A nanobody against a helical face of a Swt1-like HEPN domain

A tyrosine, its broad ring offered from a helix between two nearby lysines, was the most distinctive residue of this site on the Swt1-like HEPN domain-containing protein from Anaerobacillus. Every structure and binding outcome described here was predicted by computation, and none was measured.

The target, possibly a single domain of the protein, had this sequence: MNEKELEYMKSAYGMLYEIEVKLDRMIVANLTKKYGYTWLLQRYETKTALHTRISYFVRYPNTLPHFTEDQIKLLYKLPNIRNKIAHAVLIDESEYKQIEKCYRLVKRQPIRKRERKSLIS

The binder started as this nanobody: QVQLQESGGGLVQAGGSLRLSCAASGRTSSVDAMGWFRQAPGKEREFVAAINLKSGSTKYVDSVKGRFTISRDNSKNTVYLEMNSLKPEDTAVYYCGASLVGNTGLTDPGWYAYWGQGTQVTVSS

Folding the sequences together gives this model.
């Protein structure tokens, strides 16, 4: 792997790392608030696989920041790319652009799900 | 949104057969794969079988190979698990899962975005 390819792979890994960290922060912050820390410790491991983290956004749609089904499908393409990077397998431009798309998608989300203020009560 | 409904569970003697069904409804065009998992009391949910709905490719856990067959009817958005030569060790709640991706690695429940409520299978000796 030459220097140019190494920088390319570092850039891809950096974006993927930020995606994983932010998804984890969203899960921990919102599920702790909703269900409590003890409940979360019994159900969520901070070192769990990326595809497991993604599944939480489908299973808790009213508690976690929203992703559409198309966006969830897009995110589910990342774990295979992550495995290639972990094995130092050079990813192609399509895979790199996939990470960029997901990076922008996740970066736009707040860590805490915004609660709609009730006008009743 | 995809809803999954399992059916076909029940009580059967060892050596017997059952056929489980999982009907998918809602936005089923986004579902690329479906799978069966099972959970015995006090155990973690374990992979049983999966099928890619596009290619028809299948995967099984070793303990059910040759005894269980997963199949699909895409016109009905339904997946079946034909279970033959049942053993007491097959006793569990069987869950159907749906994945938005059809890639390899579907043995991990984290790949499945939607789940059914489960159907009980009990194999008596």
């Amino acid at each position: 792997m030459n220097e140019k390819e190494l920088e390319y792979m570092k850039s891809a890994y950096g974006m993927l790392y930020e995606i994983e960290v932010k998804l984890d922060r969203m899960i921990v912050a919102n599920l702790t608030k909703k269900y409590g820390y003890t409940w979360l410790l019994q159900r969520y491991e901070t070192k769990t696989a990326l595809h497991t983290r993604i599944s939480y956004f489908v299973r808790y749609p009213n508690t976690l920041p929203h992703f559409t089904e198309d966006q969830i499908k897009l995110l589910y393409k990342l774990p295979n790319i992550r495995n290639k990077i972990a094995h130092a397998v050079l990813i192609d431009e399509s895979e790199y652009k996939q990470i960029e798309k997901c990076y922008r998608l996740v970066k736009r989300q707040p860590i805490r799900k915004r609660e709609r203020k009730s006008l009743i009560s | 949104q995809v809803q999954l409904q399992e059916s076909g569970g029940g009580l059967v003697q060892a050596g017997g057969s059952l056929r489980l069904s999982c009907a998918a409804s809602g936005r089923t065009s986004s579902v690329d794969a479906m799978g069966w998992f099972r959970q015995a009391p006090g155990k973690e949910r374990e992979f049983v079988a999966a099928i890619n709905l596009k290619s028809g490719s299948t995967k099984y856990v070793d303990s059910v190979k040759g005894r269980f067959t997963i199949s699909r009817d895409n016109s009905k958005n339904t997946v079946y698990l034909e279970m033959n030569s049942l053993k007491p060790e097959d006793t569990a709640v069987y869950y159907c899962g749906a994945s938005l991706v059809g890639n390899t690695g579907l043995t991990d429940p984290g790949w499945y975005a939607y789940w059914g409520q489960g159907t009980q299978v009990t194999v008596s000796s």

With each chain numbered sequentially, rather than by an antibody scheme, that tyrosine was the target's Tyr76. The nanobody's CDR3 lay against it and reached the target's His51, Val58, Glu69, Ile72, Lys73 and Pro79, while Asp32 in CDR1 formed a salt bridge with Lys73. Each design was made from the baseline, the best sequence up to that point, and compared with it.

The first design was p.Ser55Asn + p.Gly110Asp + p.Trp111Tyr. The binder's Ser55, in CDR2, had no lasting contact. In CDR3, the Gly110 backbone hydrogen-bonded to target Tyr76, and Trp111 rested on target His51, Tyr76 and Pro79. Predicted binding was greatly improved, and this became the baseline. Asn55 stayed uninvolved and Tyr111 kept the tryptophan's partners. Asp110 retained the backbone bond, settled against target Thr52 and Ser55, and hydrogen-bonded to Thr52. The binder's Leu100 gained a backbone bond to target Lys73, while its Asp108 and Tyr114 lost packing against His51 and Val58, respectively. The aspartate looked a likely contributor, but this design alone could not apportion credit.

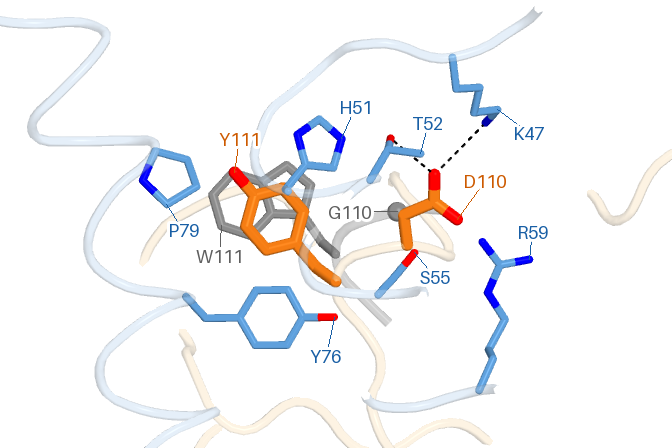
The changes p.Gly110Asp + p.Trp111Tyr, with old side chains gray, new ones orange, and target residues including His51, Thr52 and Tyr76 blue. These views use one predicted model apiece and draw its polar contacts as dashes; the text goes by what most predictions agree on, which may be fewer bonds.

The change p.Met34Thr replaced a CDR1 methionine that made no consistent contact with the target. Predicted binding was essentially unchanged, and the baseline kept Met34. Threonine did not engage the target either, which probably explained the indifference.

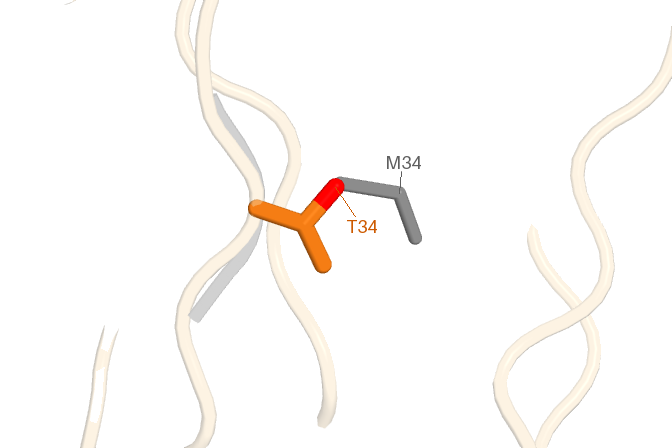
The change p.Met34Thr, with no target residue near enough to draw.

Also in CDR1, p.Ser30His altered a serine that hydrogen-bonded to target Glu69 and, through its backbone, to Lys73. This design ranked far lower. Histidine only grazed Glu69, Asp70 and Lys73, and the binder's Tyr114 lost its packing against Glu69. The rigid ring apparently gave up the serine's bonds without seating closely enough to compensate.

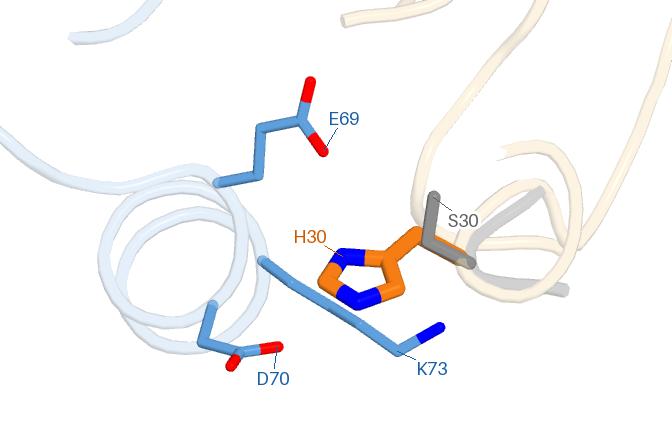
The change p.Ser30His beside target Glu69, Asp70 and Lys73.

In CDR3, p.Leu100Ile + p.Asp108Asn + p.Tyr114Ile replaced the leucine lying on target Ile72 and Lys73, the aspartate bonded to His51, and the tyrosine that both leaned on and hydrogen-bonded to Glu69. The result was a much poorer predicted binder. It could not be placed reliably on the target, so no new contacts could be read. Beta-branched isoleucines may have suited the loop badly, though no single change could be blamed.

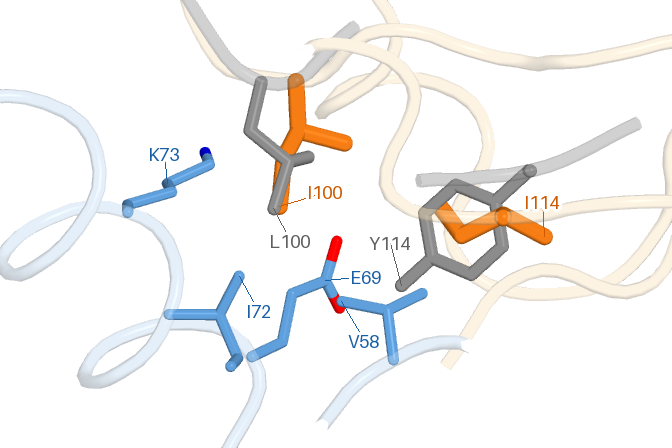
The changes p.Leu100Ile + p.Tyr114Ile with target Val58, Glu69, Ile72 and Lys73.

Next came p.Leu100Tyr + p.Val101Asp + p.Asp110Tyr, affecting the same leucine, the valine against target Tyr76, and the aspartate at target Thr52 and Ser55. Predicted affinity was far lower, and the binding geometry was uncertain. Either tyrosine could have crowded the interface, and a carboxylate would be costly to bury where valine had met an aromatic ring.

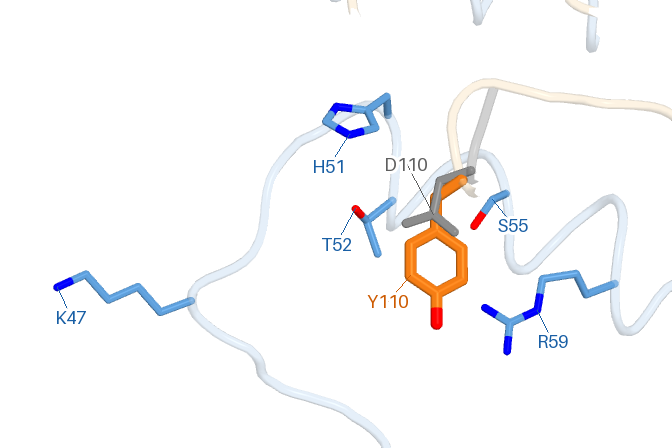
The change p.Asp110Tyr near target Lys47, Thr52, Ser55 and Arg59.

On its own, p.Asp110Gly restored the starting residue, removing the side chain that bonded to target Thr52 and touched its Ser55. Predicted binding was sharply reduced, with no dependable model of the complex. This isolated the aspartate as important, at least alongside the binder's Asn55 and Tyr111. Glycine probably cost both a polar anchor and some stiffness in the loop.

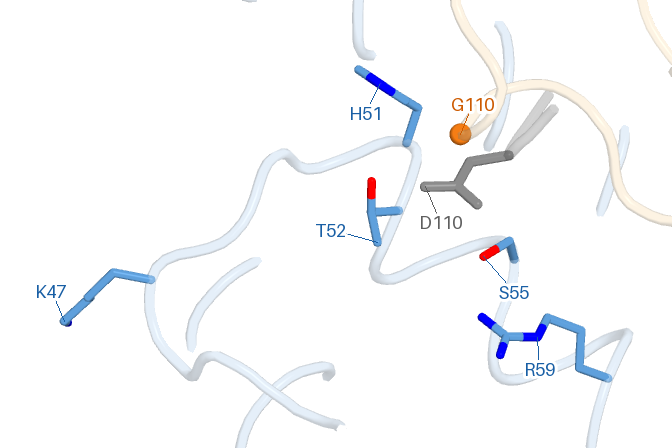
The change p.Asp110Gly facing target His51, Thr52 and Ser55.

With p.Tyr114Asn, a short amide replaced the CDR3 ring that lay against target Glu69 and hydrogen-bonded to it. The design ranked much lower than the baseline. Asn114 scarcely reached Glu69, suggesting that a hydrogen-bonding group was of little use here without the length and surface of the ring.

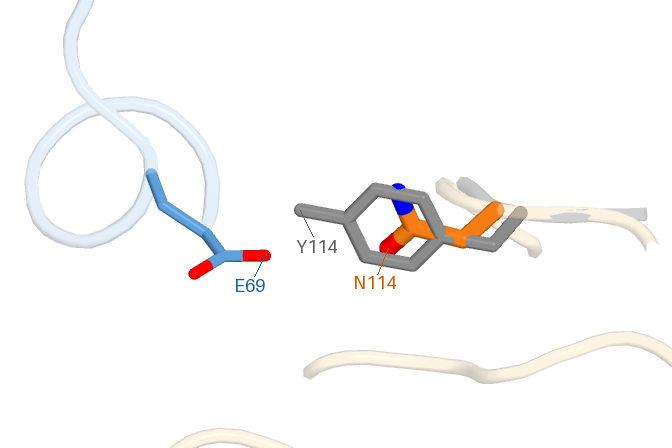
The change p.Tyr114Asn next to target Glu69.

That change recurred in p.Asp108Leu + p.Tyr111Val + p.Tyr114Asn, which also replaced the aspartate bonded to target His51 and the ring spanning His51, Tyr76 and Pro79. Predicted affinity was again far lower, and no trustworthy arrangement emerged. Since Asn114 had been damaging alone, the cost of the other two changes could not be judged.

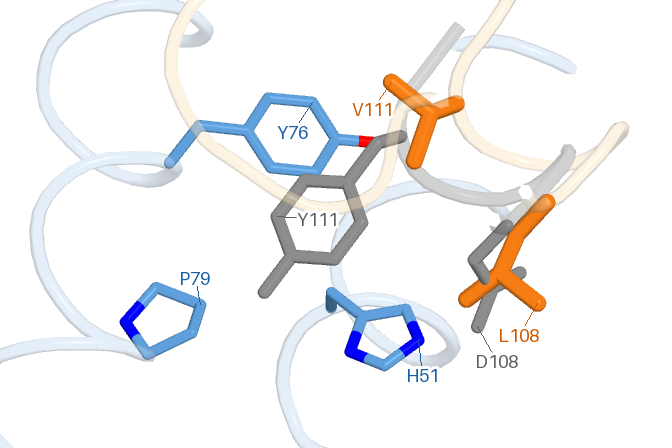
The changes p.Asp108Leu + p.Tyr111Val with target His51, Tyr76 and Pro79.

The single change p.Tyr111Ile put an aliphatic side chain where the tyrosine met target His51, Tyr76 and Pro79. It gave a far poorer predicted binder, whose position on the target was unresolved. Hydrophobicity alone seemed insufficient. These target residues all present rings, which a flat tyrosine or tryptophan could plausibly cover better than a compact, branched isoleucine.

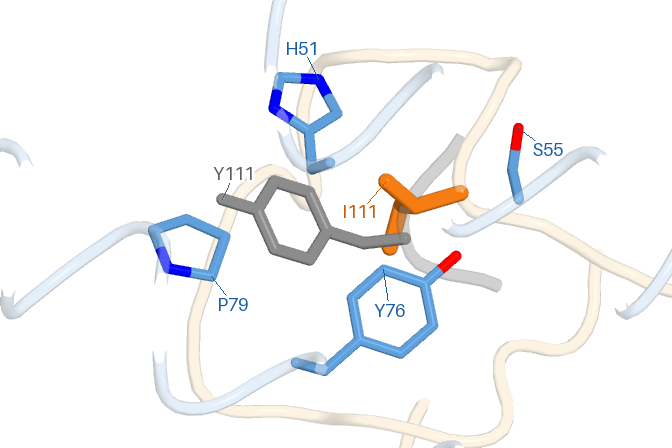
The change p.Tyr111Ile among target His51, Ser55, Tyr76 and Pro79.

Back in CDR1, p.Ser30Met exchanged the serine bonded to target Glu69 and Lys73 for a long, nonpolar side chain. This design ranked higher and became the baseline. Met30 kept the backbone bond to Lys73 and lay along Glu69, Asp70 and Lys73, although the serine's bond to Glu69 was lost, as was a salt bridge from the binder's Arg27 to that glutamate. Charged side chains have hydrocarbon stems, and flexible methionine probably fitted against them in a way histidine could not.

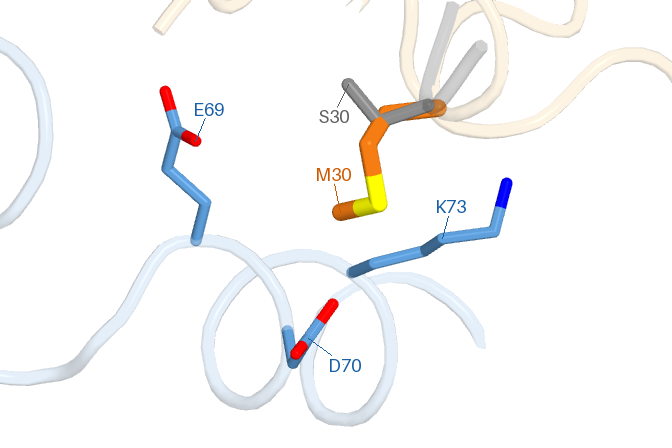
The change p.Ser30Met alongside target Glu69, Asp70 and Lys73.

The change p.Asp110Asn neutralized the CDR3 aspartate, which in this baseline formed a salt bridge with target Lys47 besides contacting Thr52, Ser55 and Tyr76. Predicted binding was reduced, though less drastically than with glycine earlier. Asparagine preserved everything except the salt bridge. Shape and hydrogen bonding therefore seemed to supply part of the aspartate's value, and negative charge the rest.

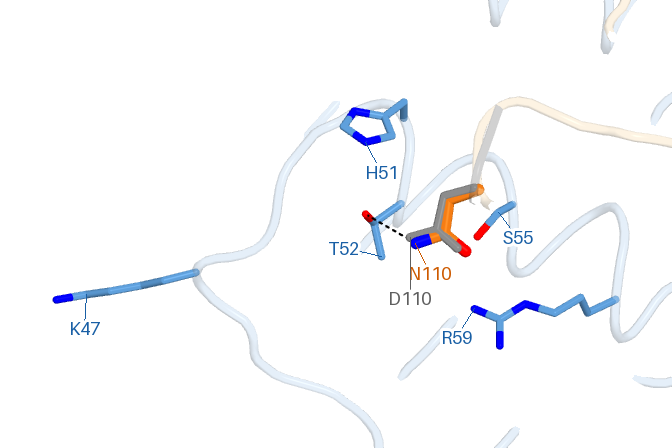
The change p.Asp110Asn with target Lys47, Thr52, Ser55 and Arg59.

In p.Met30Ser + p.Asn55Gly + p.Asp110Gly, smaller residues replaced the methionine on target Glu69, Asp70 and Lys73, the non-contacting CDR2 asparagine, and the aspartate at target Lys47 and Thr52. The design ranked far lower and had no well-defined placement. Glycine at 110 may have been enough to cause this, with the loss of Met30 perhaps adding to it.

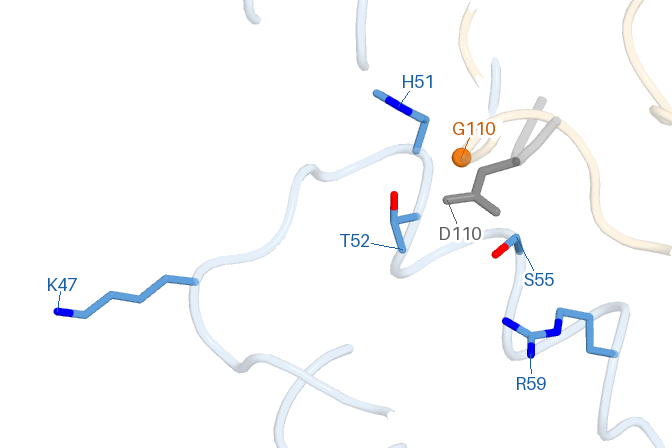
The change p.Asp110Gly near target Lys47, His51, Thr52 and Ser55.

The design p.Asp32Glu + p.Tyr111Ile + p.Tyr114Phe lengthened the acid paired with target Lys73, replaced the ring on His51, Tyr76 and Pro79, and took the hydroxyl from the tyrosine bonded to Glu69. Its predicted affinity was much lower, and the complex was too uncertain to interpret. Ile111 had done similar harm alone, so little could be learned about the two conservative changes.

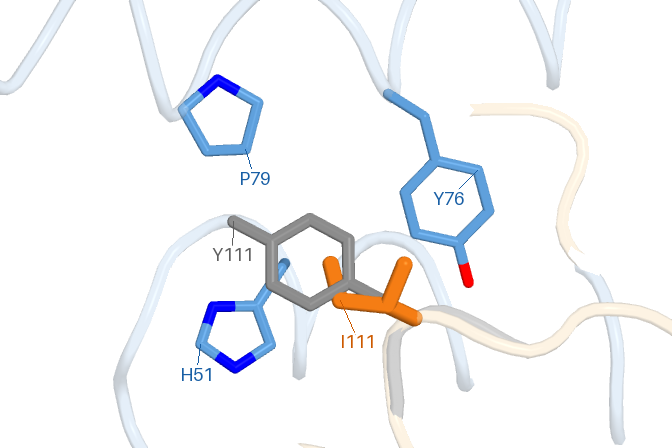
The change p.Tyr111Ile, laid onto the baseline's pose, with target His51, Tyr76 and Pro79.

Another combination, p.Met30Leu + p.Val101Met + p.Asp110Met, changed the residues lying against target Glu69, Tyr76 and Thr52, respectively. Predicted binding was greatly reduced, and the nanobody found no convincing orientation. Losing the polar, charged group at 110 was a plausible cause, although the three changes could not be separated.

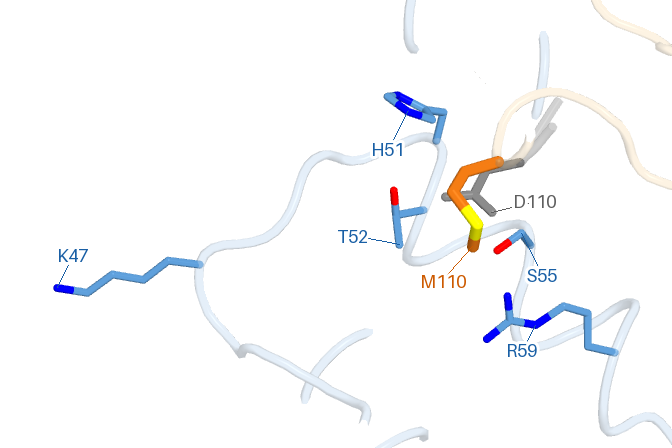
The change p.Asp110Met beside target Lys47, Thr52, Ser55 and Arg59.

With p.Tyr111Arg, a long cationic side chain took the place of the ring against target His51, Tyr76 and Pro79. This was a much poorer predicted binder. Arginine held on to His51 alone. Its guanidinium group can stack on rings, but it apparently could not provide the broad aromatic face that this patch favored.

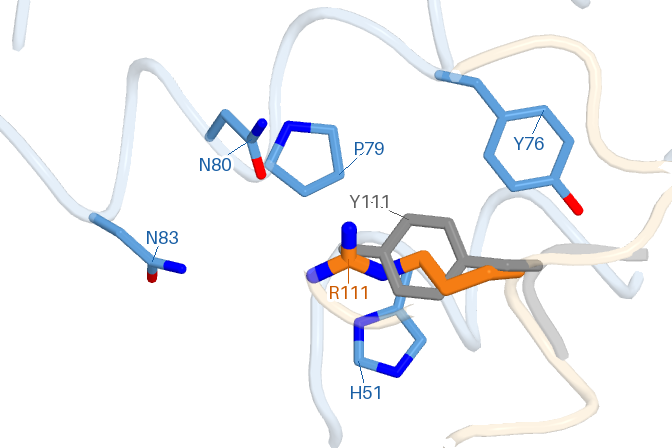
The change p.Tyr111Arg with target His51, Tyr76, Pro79, Asn80 and Asn83.

The change p.Ala113Val enlarged a CDR3 alanine that sat against target Val58. Predicted affinity was higher, and the valine was kept. Val113 touched Tyr76 as well as Val58, and the binder's Arg27 regained its salt bridge with target Glu69. The added methyl groups probably filled spare room between the two target helices.

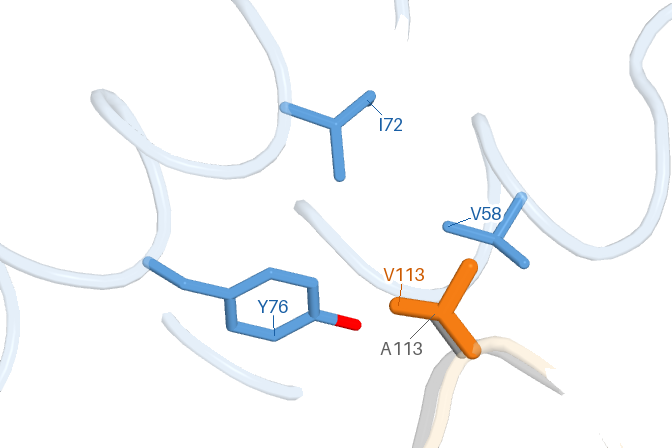
The change p.Ala113Val near target Val58, Ile72 and Tyr76.

That design was the best overall, ranking far higher than the starting nanobody and having a confidently predicted interface. It carried p.Ser30Met + p.Ser55Asn + p.Gly110Asp + p.Trp111Tyr + p.Ala113Val.

Its sequence was: QVQLQESGGGLVQAGGSLRLSCAASGRTSMVDAMGWFRQAPGKEREFVAAINLKNGSTKYVDSVKGRFTISRDNSKNTVYLEMNSLKPEDTAVYYCGASLVGNTGLTDPDYYVYWGQGTQVTVSS

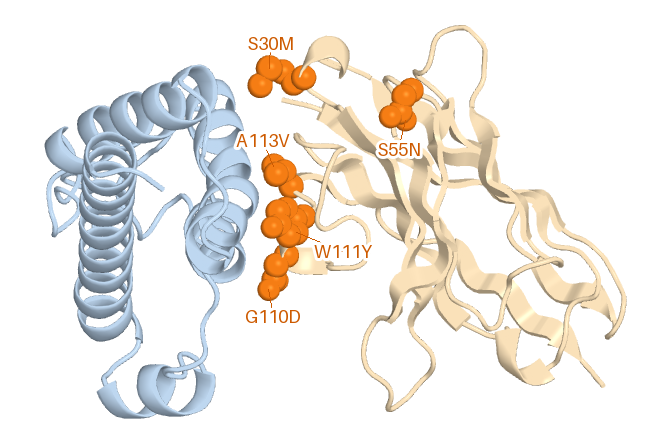
The whole final complex, with the target pale blue, the binder pale orange, and side chains that differ from the start as orange spheres.

Taken together, the predictions favored a CDR3 fitted closely around target Tyr76. Binder position 111 called for an aromatic ring across His51, Tyr76 and Pro79, although tyrosine was never compared with tryptophan in isolation. Position 110 did best with aspartate, bonded to target Thr52; its charge seemed to help, even though the Lys47 salt bridge was not a steady feature of the final model. Valine was preferred to alanine at 113, and tyrosine to asparagine at 114, where it reached target Glu69. In CDR1, position 30 favored a flexible methionine along the target's charged helix face.

The binder's Gln1, Arg27, Asp32 and Asp108 supplied further polar contacts, and its Leu100 and Val101 supplied nonpolar ones, but none was changed alone, so their preferences remained open. The predictions argued against isoleucine or arginine at 111, glycine or a neutral amide at 110, a short amide at 114, and histidine at 30.